Substitutions in a minibinder against a bacterial PTS EIIA protein

The target is a bacterial PTS EIIA type-2 domain-containing protein.

Target sequence: MNARLSTLLAPELVTLYLRATTHEAALREAAEPLRTHPDVGGFEPFFEQVIERERLDSTYLGNSVALPHARTAHVKRVVLAVGRSAEGLHFENCEEPVHLLFVLGTPPSSPGDYLRVVSTLCKILASAENRAALLMAASAEAFIAAIAKAEEMLFPAGKN

Starting binder sequence: MTKEEFIEKNIKFLKKLNPKASEEEIRKFLTKTFDMLEAGVSYLEQDFAQQELIDYLHKGYGVELADVYDVLIDVSDFLK

This is the structural model for those sequences.
Amino acid sequence: MNARLSTLLAPELVTLYLRATTHEAALREAAEPLRTHPDVGGFEPFFEQVIERERLDSTYLGNSVALPHARTAHVKRVVLAVGRSAEGLHFENCEEPVHLLFVLGTPPSSPGDYLRVVSTLCKILASAENRAALLMAASAEAFIAAIAKAEEMLFPAGKN
Amino acid sequence: MTKEEFIEKNIKFLKKLNPKASEEEIRKFLTKTFDMLEAGVSYLEQDFAQQELIDYLHKGYGVELADVYDVLIDVSDFLK
């Protein structure tokens, strides 16, 4: 299995124009599509755990990106939702504005799932071209395509 | 691979990055940290142990963050 973020996303899981301006409201808005996700058995307890984790320490990864997350029995398989803010979000636990929220849920049975997602995301975000493509994507489909393109560069078919 | 062999592999990796580092201190840190990750403590406590390992590698040995997560993946797979 590859660790491809693009396979975890569908257009309904990507919110390109977050309206909320406060930390907790923005996290809820970004996570909201997961409420009806078939692998999320309990959205409210999952979201409470995301908030609890975020309050302990920032999940900021640099480059205007945060990864709010929880490992929880309320999630059956890895789930991912994305929220983007054009103006940037000012979180009390982060000095830089956040433009992209990657909200991640992982099941207890697979502790390495979080690590694989973060590893891939950090590699994608290392490229300014990739960051610009994500911030400028005009549709959820274009956003997901930009992720998939970046992943093809990271995990190409075998070379001789 | 035994747990001792796995710890030794990681000591060798870190000693390549800093040949002056104390093998005894690295072993103590890794043993404690891997025990906390393995012990079935709360997910929040596991997050703290993971963060200590991240800081140890990144801030202590200068490992780039993307590579830090690859090491953590290796640890997670071993302890699974």
């Amino acid at each position: 299995m590859n660790a491809r973020l693009s396979t975890l996303l569908a257009p309904e899981l990507v919110t390109l124009y977050l309206r909320a301006t406060t930390h907790e409201a923005a996290l809820r808005e970004a996570a909201e599509p997961l409420r009806t996700h078939p692998d999320v058995g309990g959205f409210e307890p999952f979201f409470e755990q995301v908030i609890e984790r975020e309050r302990l320490d920032s999940t900021y990864l640099g480059n205007s990106v945060a990864l709010p997350h929880a490992r929880t029995a309320h999630v059956k398989r890895v789930v991912l939702a994305v929220g983007r803010s054009a103006e940037g979000l000012h979180f009390e636990n982060c000095e830089e504005p956040v433009h992209l929220l990657f909200v991640l849920g992982t099941p207890p049975s697979s502790p390495g799932d979080y690590l694989r997602v973060v590893s891939t995301l950090c590699k994608i975000l290392a490229s300014a071209e990739n960051r610009a493509a994500l911030l400028m994507a005009a549709s959820a489909e274009a956003f997901i395509a930009a992720i998939a393109k970046a992943e093809e560069m990271l995990f190409p078919a075998g070379k001789n | 691979m035994t747990k001792e062999e796995f710890i030794e592999k990681n000591i060798k990796f870190l000693k390549k990055l800093n040949p002056k580092a104390s093998e005894e201190e690295i072993r103590k840190f890794l043993t404690k940290t891997f025990d906390m990750l393995e012990a079935g403590v709360s997910y929040l406590e596991q997050d703290f142990a993971q963060q200590e390992l991240i800081d140890y590698l990144h801030k202590g040995y200068g490992v780039e963050l993307a590579d830090v997560y690859d090491v953590l993946i290796d640890v997670s797979d071993f302890l699974k």

All structures and outcomes described here come from computation, and none from experiment.

The first mutant carries A66Y. In the starting design, our initial reference, Ala66 sits on binder helix 4 against the target's Lys123. The prediction marks A66Y as probably a neutral change, and it is not kept. The tyrosine still meets Lys123 and also reaches the target's Cys122 and Ala126, so touching more of the target need not mean a better design.

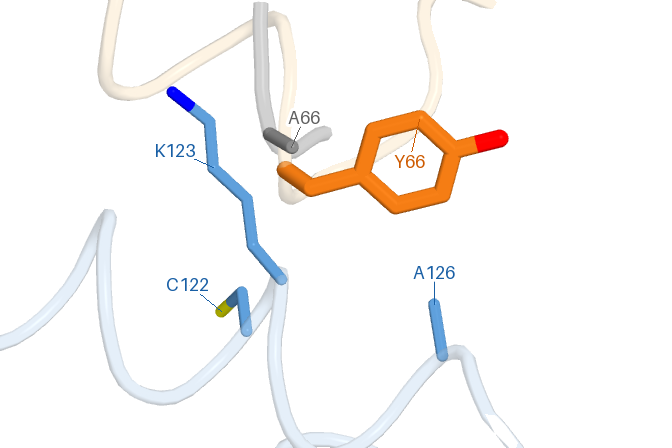
A66Y, with the old side chain in gray, the new one in orange, and target residues Cys122, Lys123 and Ala126 in blue. Here and below, any dashes link polar atoms that lie close in one sampled model; the description keeps to bonds found in a majority of the models.

Y69S replaces a helix 4 tyrosine that lies across the target's Leu115, Val118, Ser119 and Cys122. The substitution leaves predicted binding about unchanged, and the reference stands. The binder shifts its pose, with the serine hydrogen bonding to target Ser119 and binder Asp47 engaging target Arg53 and His69. Among the losses is the salt bridge from binder Asp77 to target Arg116. Gains and losses plausibly cancel.

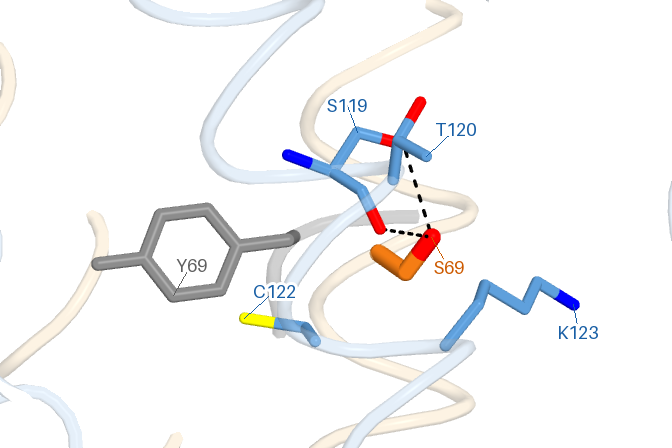
Y69S, with the old binder laid onto the new pose, near target Ser119, Thr120, Cys122 and Lys123.

F29K changes Phe29 on binder helix 2, which has no steady contact with the target. With F29K, the modelled hold on the target tightens, and this mutant becomes the reference. The lysine makes no lasting contact either. Elsewhere, binder Leu65 gains contact with target Cys122, while binder Leu44 and Gln46 let go of target Glu52 and Arg71, respectively. The effect may be indirect, as these contacts do not clearly explain it.

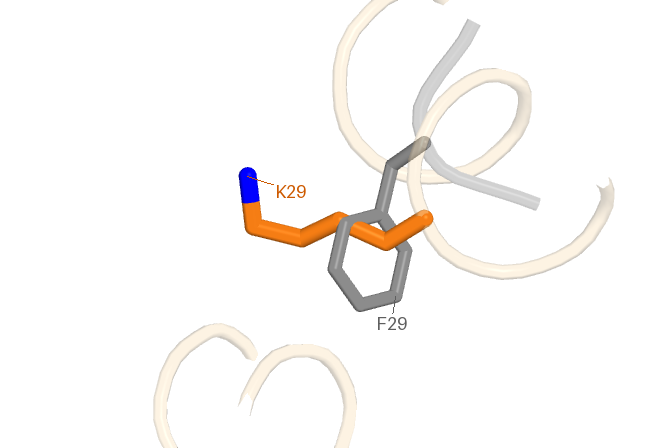
F29K, with the old binder laid onto the new pose and no target residue close enough to draw.

L65K acts on binder helix 4, where Leu65 now rests against the target's Leu61 and Cys122. If L65K is introduced, binding is expected to improve, so it joins F29K in the reference. The lysine hydrogen bonds to the backbone of target Leu61. Binder Gln46 also recovers its bond to target Arg71, and binder Tyr69 touches target Cys122. A long side chain with a polar tip probably suits the exposed backbone of this target loop.

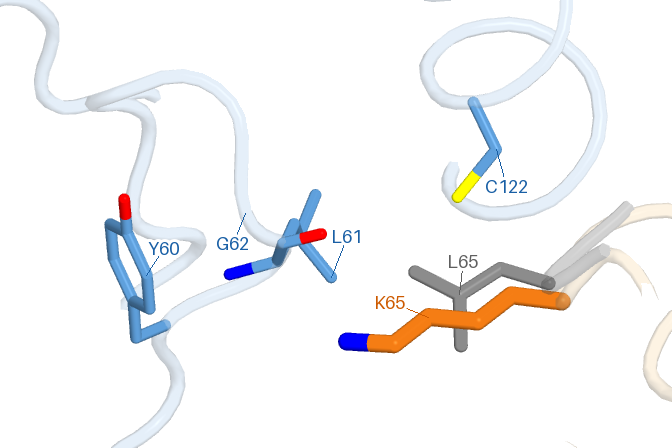
L65K beside target Tyr60, Leu61, Gly62 and Cys122.

L37G removes a helix 2 side chain that touches the target's Pro111. With L37G in place, the binder appears to match the reference in the prediction, and Leu37 stays. The Pro111 contact disappears, as does the bond from binder Gln46 to target Arg71, which suggests that neither contributes much.

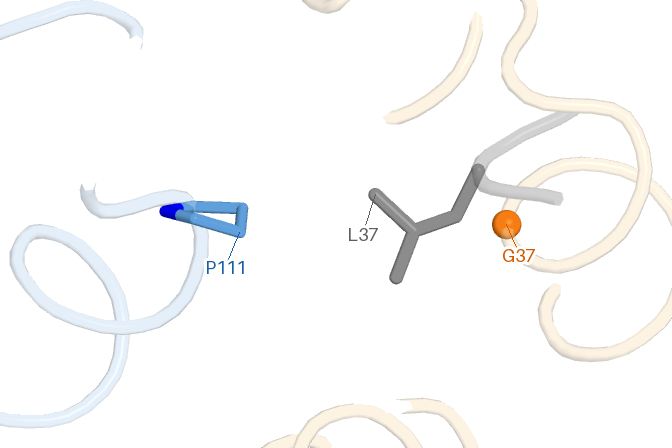
L37G next to target Pro111.

L44W enlarges Leu44 on binder helix 3, which leans on the target's Leu56. This mutant is predicted to be a worse binder and is set aside. The tryptophan still touches Leu56, but binder Phe48 no longer does. The two binder residues seem to share this hydrophobic spot, and leucine may fit alongside Phe48 better than a large ring can.

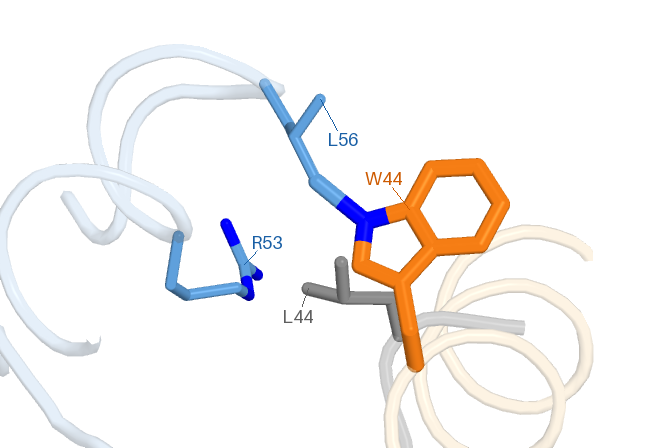
L44W with target Arg53 and Leu56.

I73E puts an acid on binder helix 4, where Ile73 nestles against the target's Leu115 and Arg116. The substitution greatly weakens predicted binding and is dropped. The binder can no longer be placed with confidence, so there are no new contacts to read. Glutamate might seem a partner for Arg116, but the position probably needs a nonpolar surface against Leu115.

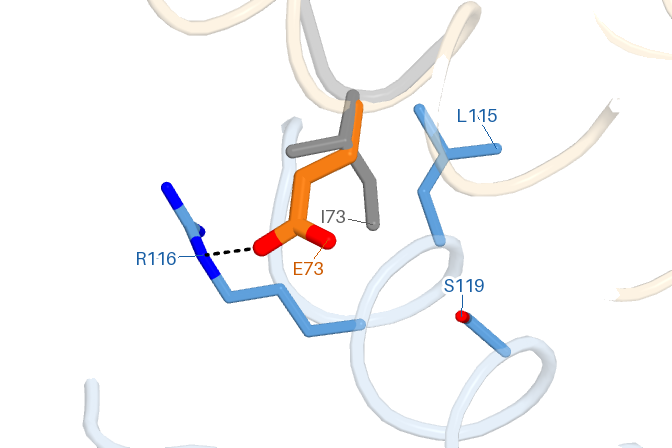
I73E with target Leu115, Arg116 and Ser119.

D70G strips the side chain from Asp70 on binder helix 4, which hydrogen bonds to the target's Ser119 and forms a salt bridge with its Lys123. With D70G, the computed hold loosens, and Asp70 is retained. Glycine makes neither interaction, and new contacts from binder Tyr43 to target Ala70 and binder Lys65 to target Cys122 do not compensate. The lost polar pairing is the likely cause, and glycine may also destabilize the helix.

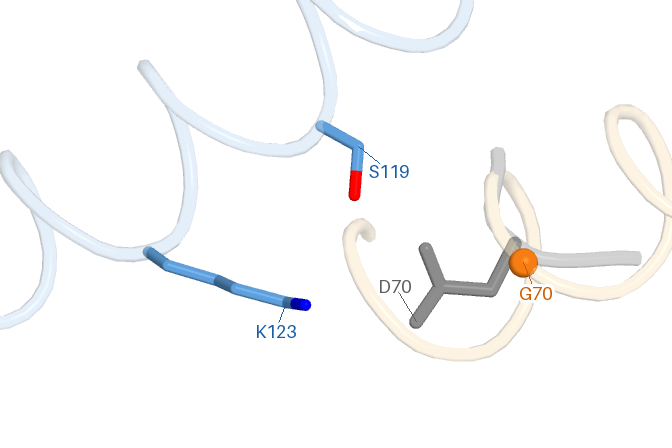
D70G opposite target Ser119 and Lys123.

A66M returns to the binder alanine that touches target Lys123. If methionine is introduced here, binding is predicted to weaken sharply, so the reference is unchanged. Met66 touches the same lysine and gains no other partner. The contacts do not explain the loss, and size alone cannot either, since tyrosine is tolerated in the starting design.

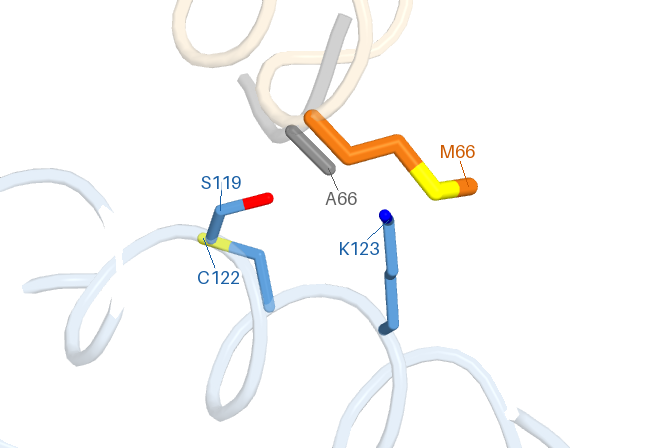
A66M near target Ser119, Cys122 and Lys123.

D70Y puts an aromatic ring in place of the binder aspartate that pairs with target Ser119 and Lys123. With D70Y in place, the modelled binder falls far short of the reference and is discarded. No reliable pose emerges. As with glycine, the charge that complements Lys123 is gone, and the bulky ring may be hard to accommodate as well.

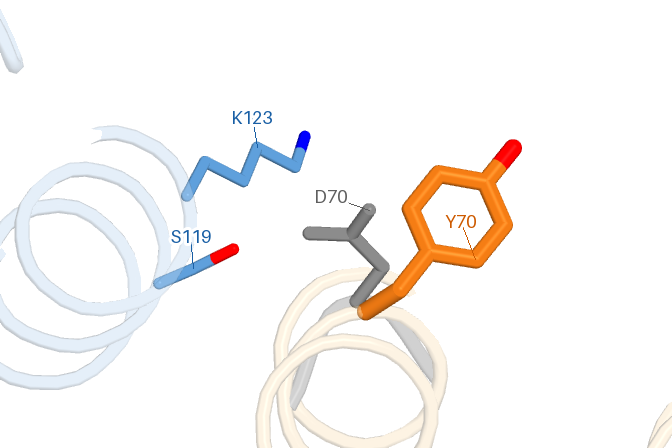
D70Y with target Ser119 and Lys123.

Q46W replaces the helix 3 glutamine that hydrogen bonds to the target's Arg71. The computed verdict is a probably neutral change, and it is not carried forward. The tryptophan lies against target Pro111 and Leu115 instead. Binder Tyr43 gains contact with target Arg53 and Ala70, and binder Phe48 with target Asp57. The added packing seems to be an even trade for the hydrogen bond.

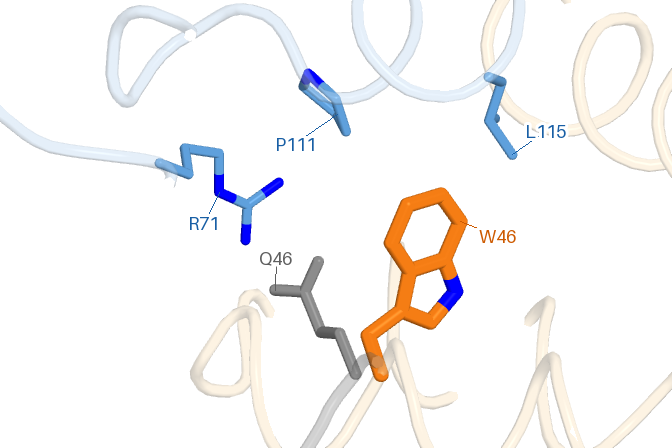
Q46W among target Arg71, Pro111 and Leu115.

L44K brings a positive charge to the binder position beside target Leu56. It weakens predicted binding by a wide margin, and leucine stays. Lys44 still reaches Leu56, but binder Phe48 loses that contact, just as with L44W, and binder Gln46 loses its bond to target Arg71. Both substitutions apparently disturb the same hydrophobic cluster, and lysine may also be repelled by the target's nearby Arg53.

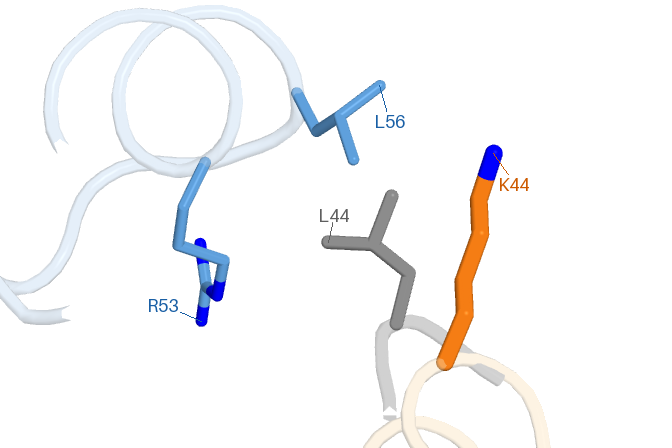
L44K beside target Arg53 and Leu56.

Y43F removes the hydroxyl from Tyr43 on binder helix 3, which lies against the target's Arg71. With Y43F, the predicted grip on the target loosens, so the tyrosine is kept. Phenylalanine preserves the Arg71 contact, leaving no visible cause. The hydroxyl may help in these polar surroundings even without a steady hydrogen bond to the target.

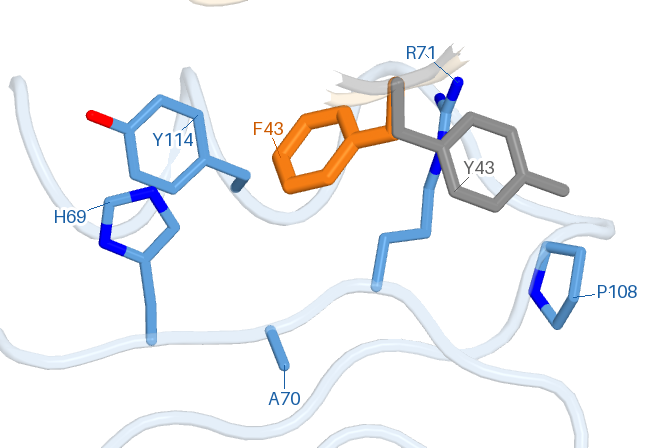
Y43F with target His69, Ala70, Arg71, Pro108 and Tyr114.

I73M swaps the branched binder residue on target Leu115 and Arg116 for a flexible one that is also nonpolar. If I73M is introduced, binding is expected to become much weaker, and the mutant is not adopted. Methionine keeps Arg116 but misses Leu115. Binder Tyr69 also comes off Leu115, although binder Ala66 gains target Cys122. Shape therefore seems to matter here along with hydrophobicity.

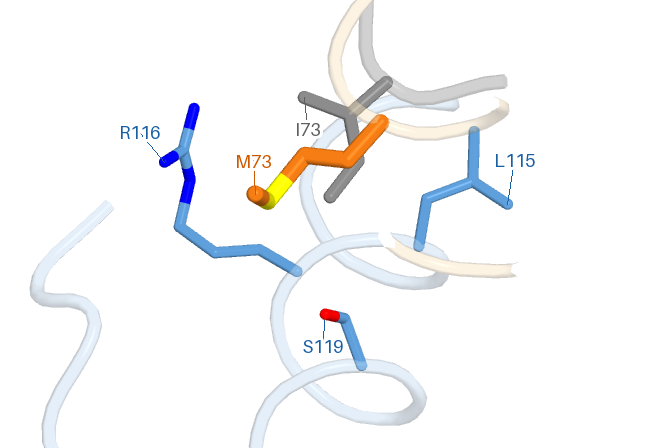
I73M near target Leu115, Arg116 and Ser119.

D47S alters Asp47 on binder helix 3, which in the reference forms a salt bridge with the target's Arg53. With D47S in place, the binder is predicted to underperform the reference badly, and the aspartate remains. Serine finds no steady partner, and the bond from binder Gln46 to target Arg71 is lost too. A small neutral side chain probably cannot stand in for the negative charge facing Arg53.

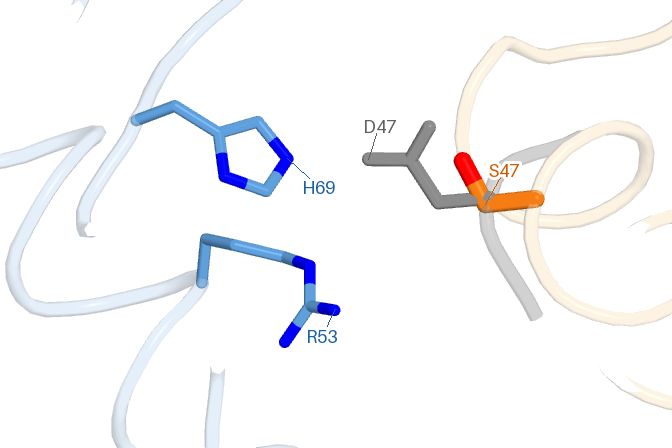
D47S with target Arg53 and His69.

I73D places a short acidic side chain where binder Ile73 meets target Leu115 and Arg116. It severely weakens computed binding and is left behind. As with glutamate, the pose is too uncertain to interpret. The two acids together suggest that a nearby arginine cannot repay the cost of putting a charge against Leu115.

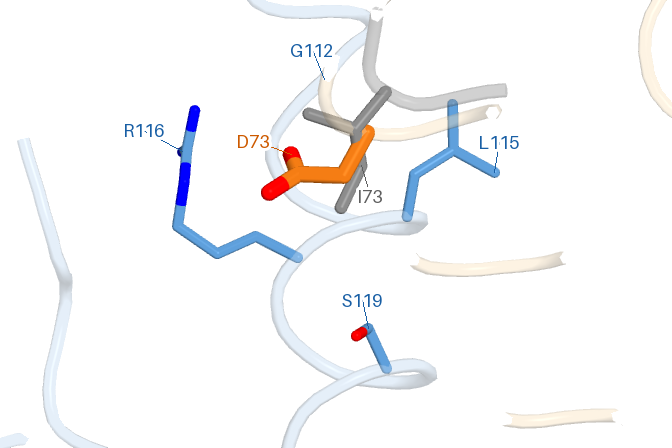
I73D with target Gly112, Leu115, Arg116 and Ser119.

I54A trims Ile54 on binder helix 3, a residue with no persistent target contact. With I54A, the modelled hold tightens greatly, and the substitution joins F29K and L65K in the reference. Ala54 does not engage the target itself. However, binder Gln51 now hydrogen bonds to target Arg53, binder Phe48 rests on that same arginine, and binder Tyr43 reaches target Ala70, while binder Tyr69 leaves target Cys122. The smaller residue may let helix 3 settle more favorably against the target.

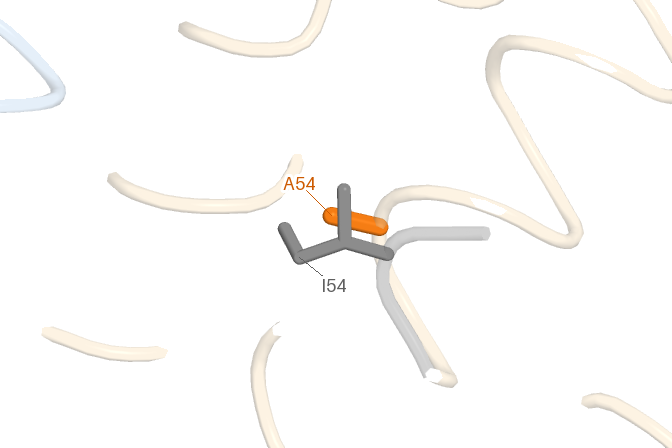
I54A, with no target residue near enough to be shown.

I73A shortens the binder isoleucine that contacts target Leu115 and Arg116. The prediction is a probably worse binder than the new reference, so Ile73 stays. Alanine touches only Arg116, and other contacts rearrange: binder Asp47 packs against target Arg53 and His69, for example, while binder Leu37 leaves target Pro111. As with methionine, lost packing on Leu115 is the likely cost.

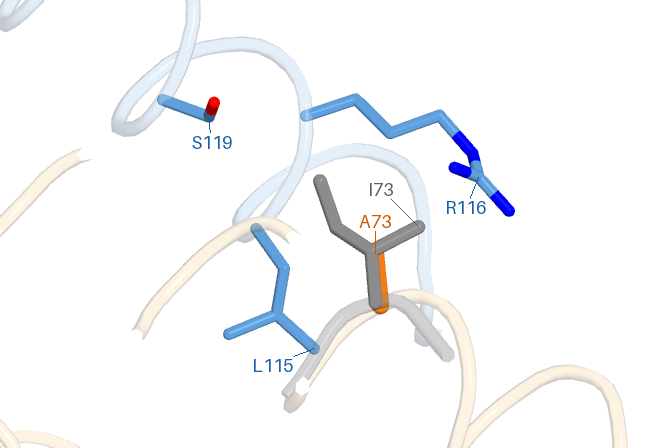
I73A beside target Leu115, Arg116 and Ser119.

A66F sets a phenyl ring at the binder position next to target Lys123. It strongly weakens predicted binding and is not kept. Phe66 still touches Lys123, and binder Tyr61 gains the target loop from Tyr60 to Gly62. However, binder Gln51, Lys65 and Tyr69 lose their contacts with target Arg53, Cys122 and Leu115, respectively. The ring may unsettle the surrounding interface. Since the neutral A66Y belongs to the starting design, tolerance for bulk here may depend on the other substitutions present.

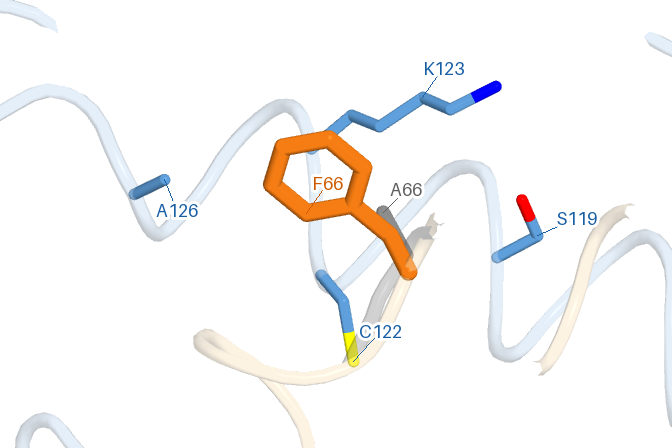
A66F with target Ser119, Cys122, Lys123 and Ala126.

The best design overall carries F29K, L65K and I54A. It is predicted to bind far better than the starting design, and its interface is modelled with confidence.

Final binder sequence: MTKEEFIEKNIKFLKKLNPKASEEEIRKKLTKTFDMLEAGVSYLEQDFAQQELADYLHKGYGVEKADVYDVLIDVSDFLK

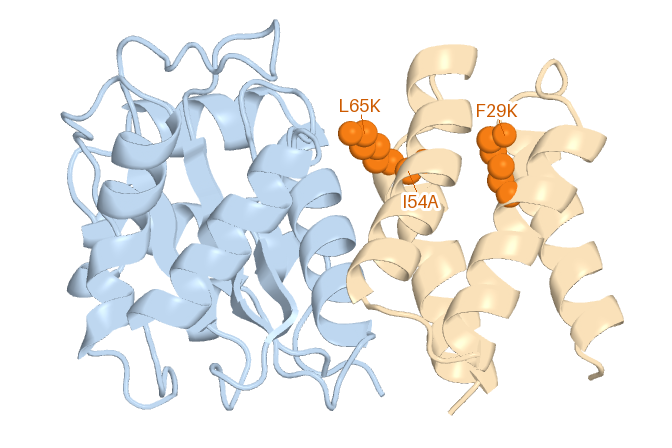
The final complex, with the target in pale blue, the binder in pale orange, and the side chains of F29K, I54A and L65K as orange spheres.

The predictions favor a binder that meets this target mainly through helices 3 and 4. On helix 4, they favor isoleucine at position 73 against target Leu115 and Arg116, aspartate at 70 for target Ser119 and Lys123, and lysine at 65 to reach the target's loop backbone, at Tyr60 in the final model. Alanine is the safest choice at 66. On helix 3, they favor aspartate at 47 opposite target Arg53, leucine at 44 alongside Phe48 on target Leu56, and tyrosine over phenylalanine at 43 against target Arg71. Away from direct contact, lysine at 29 and alanine at 54 are preferred, and with both present binder Gln51 hydrogen bonds to target Arg53, Asp57 and the backbone of Ser58.

Binder positions 37, 46 and 69 each tolerate the one substitution tried, without predicted gain. The changes to avoid, according to the predictions, are removing the acid at 47 or 70, putting an acidic, smaller or more flexible residue at 73, placing a large ring or a positive charge at 44, and adding methionine or phenylalanine at 66.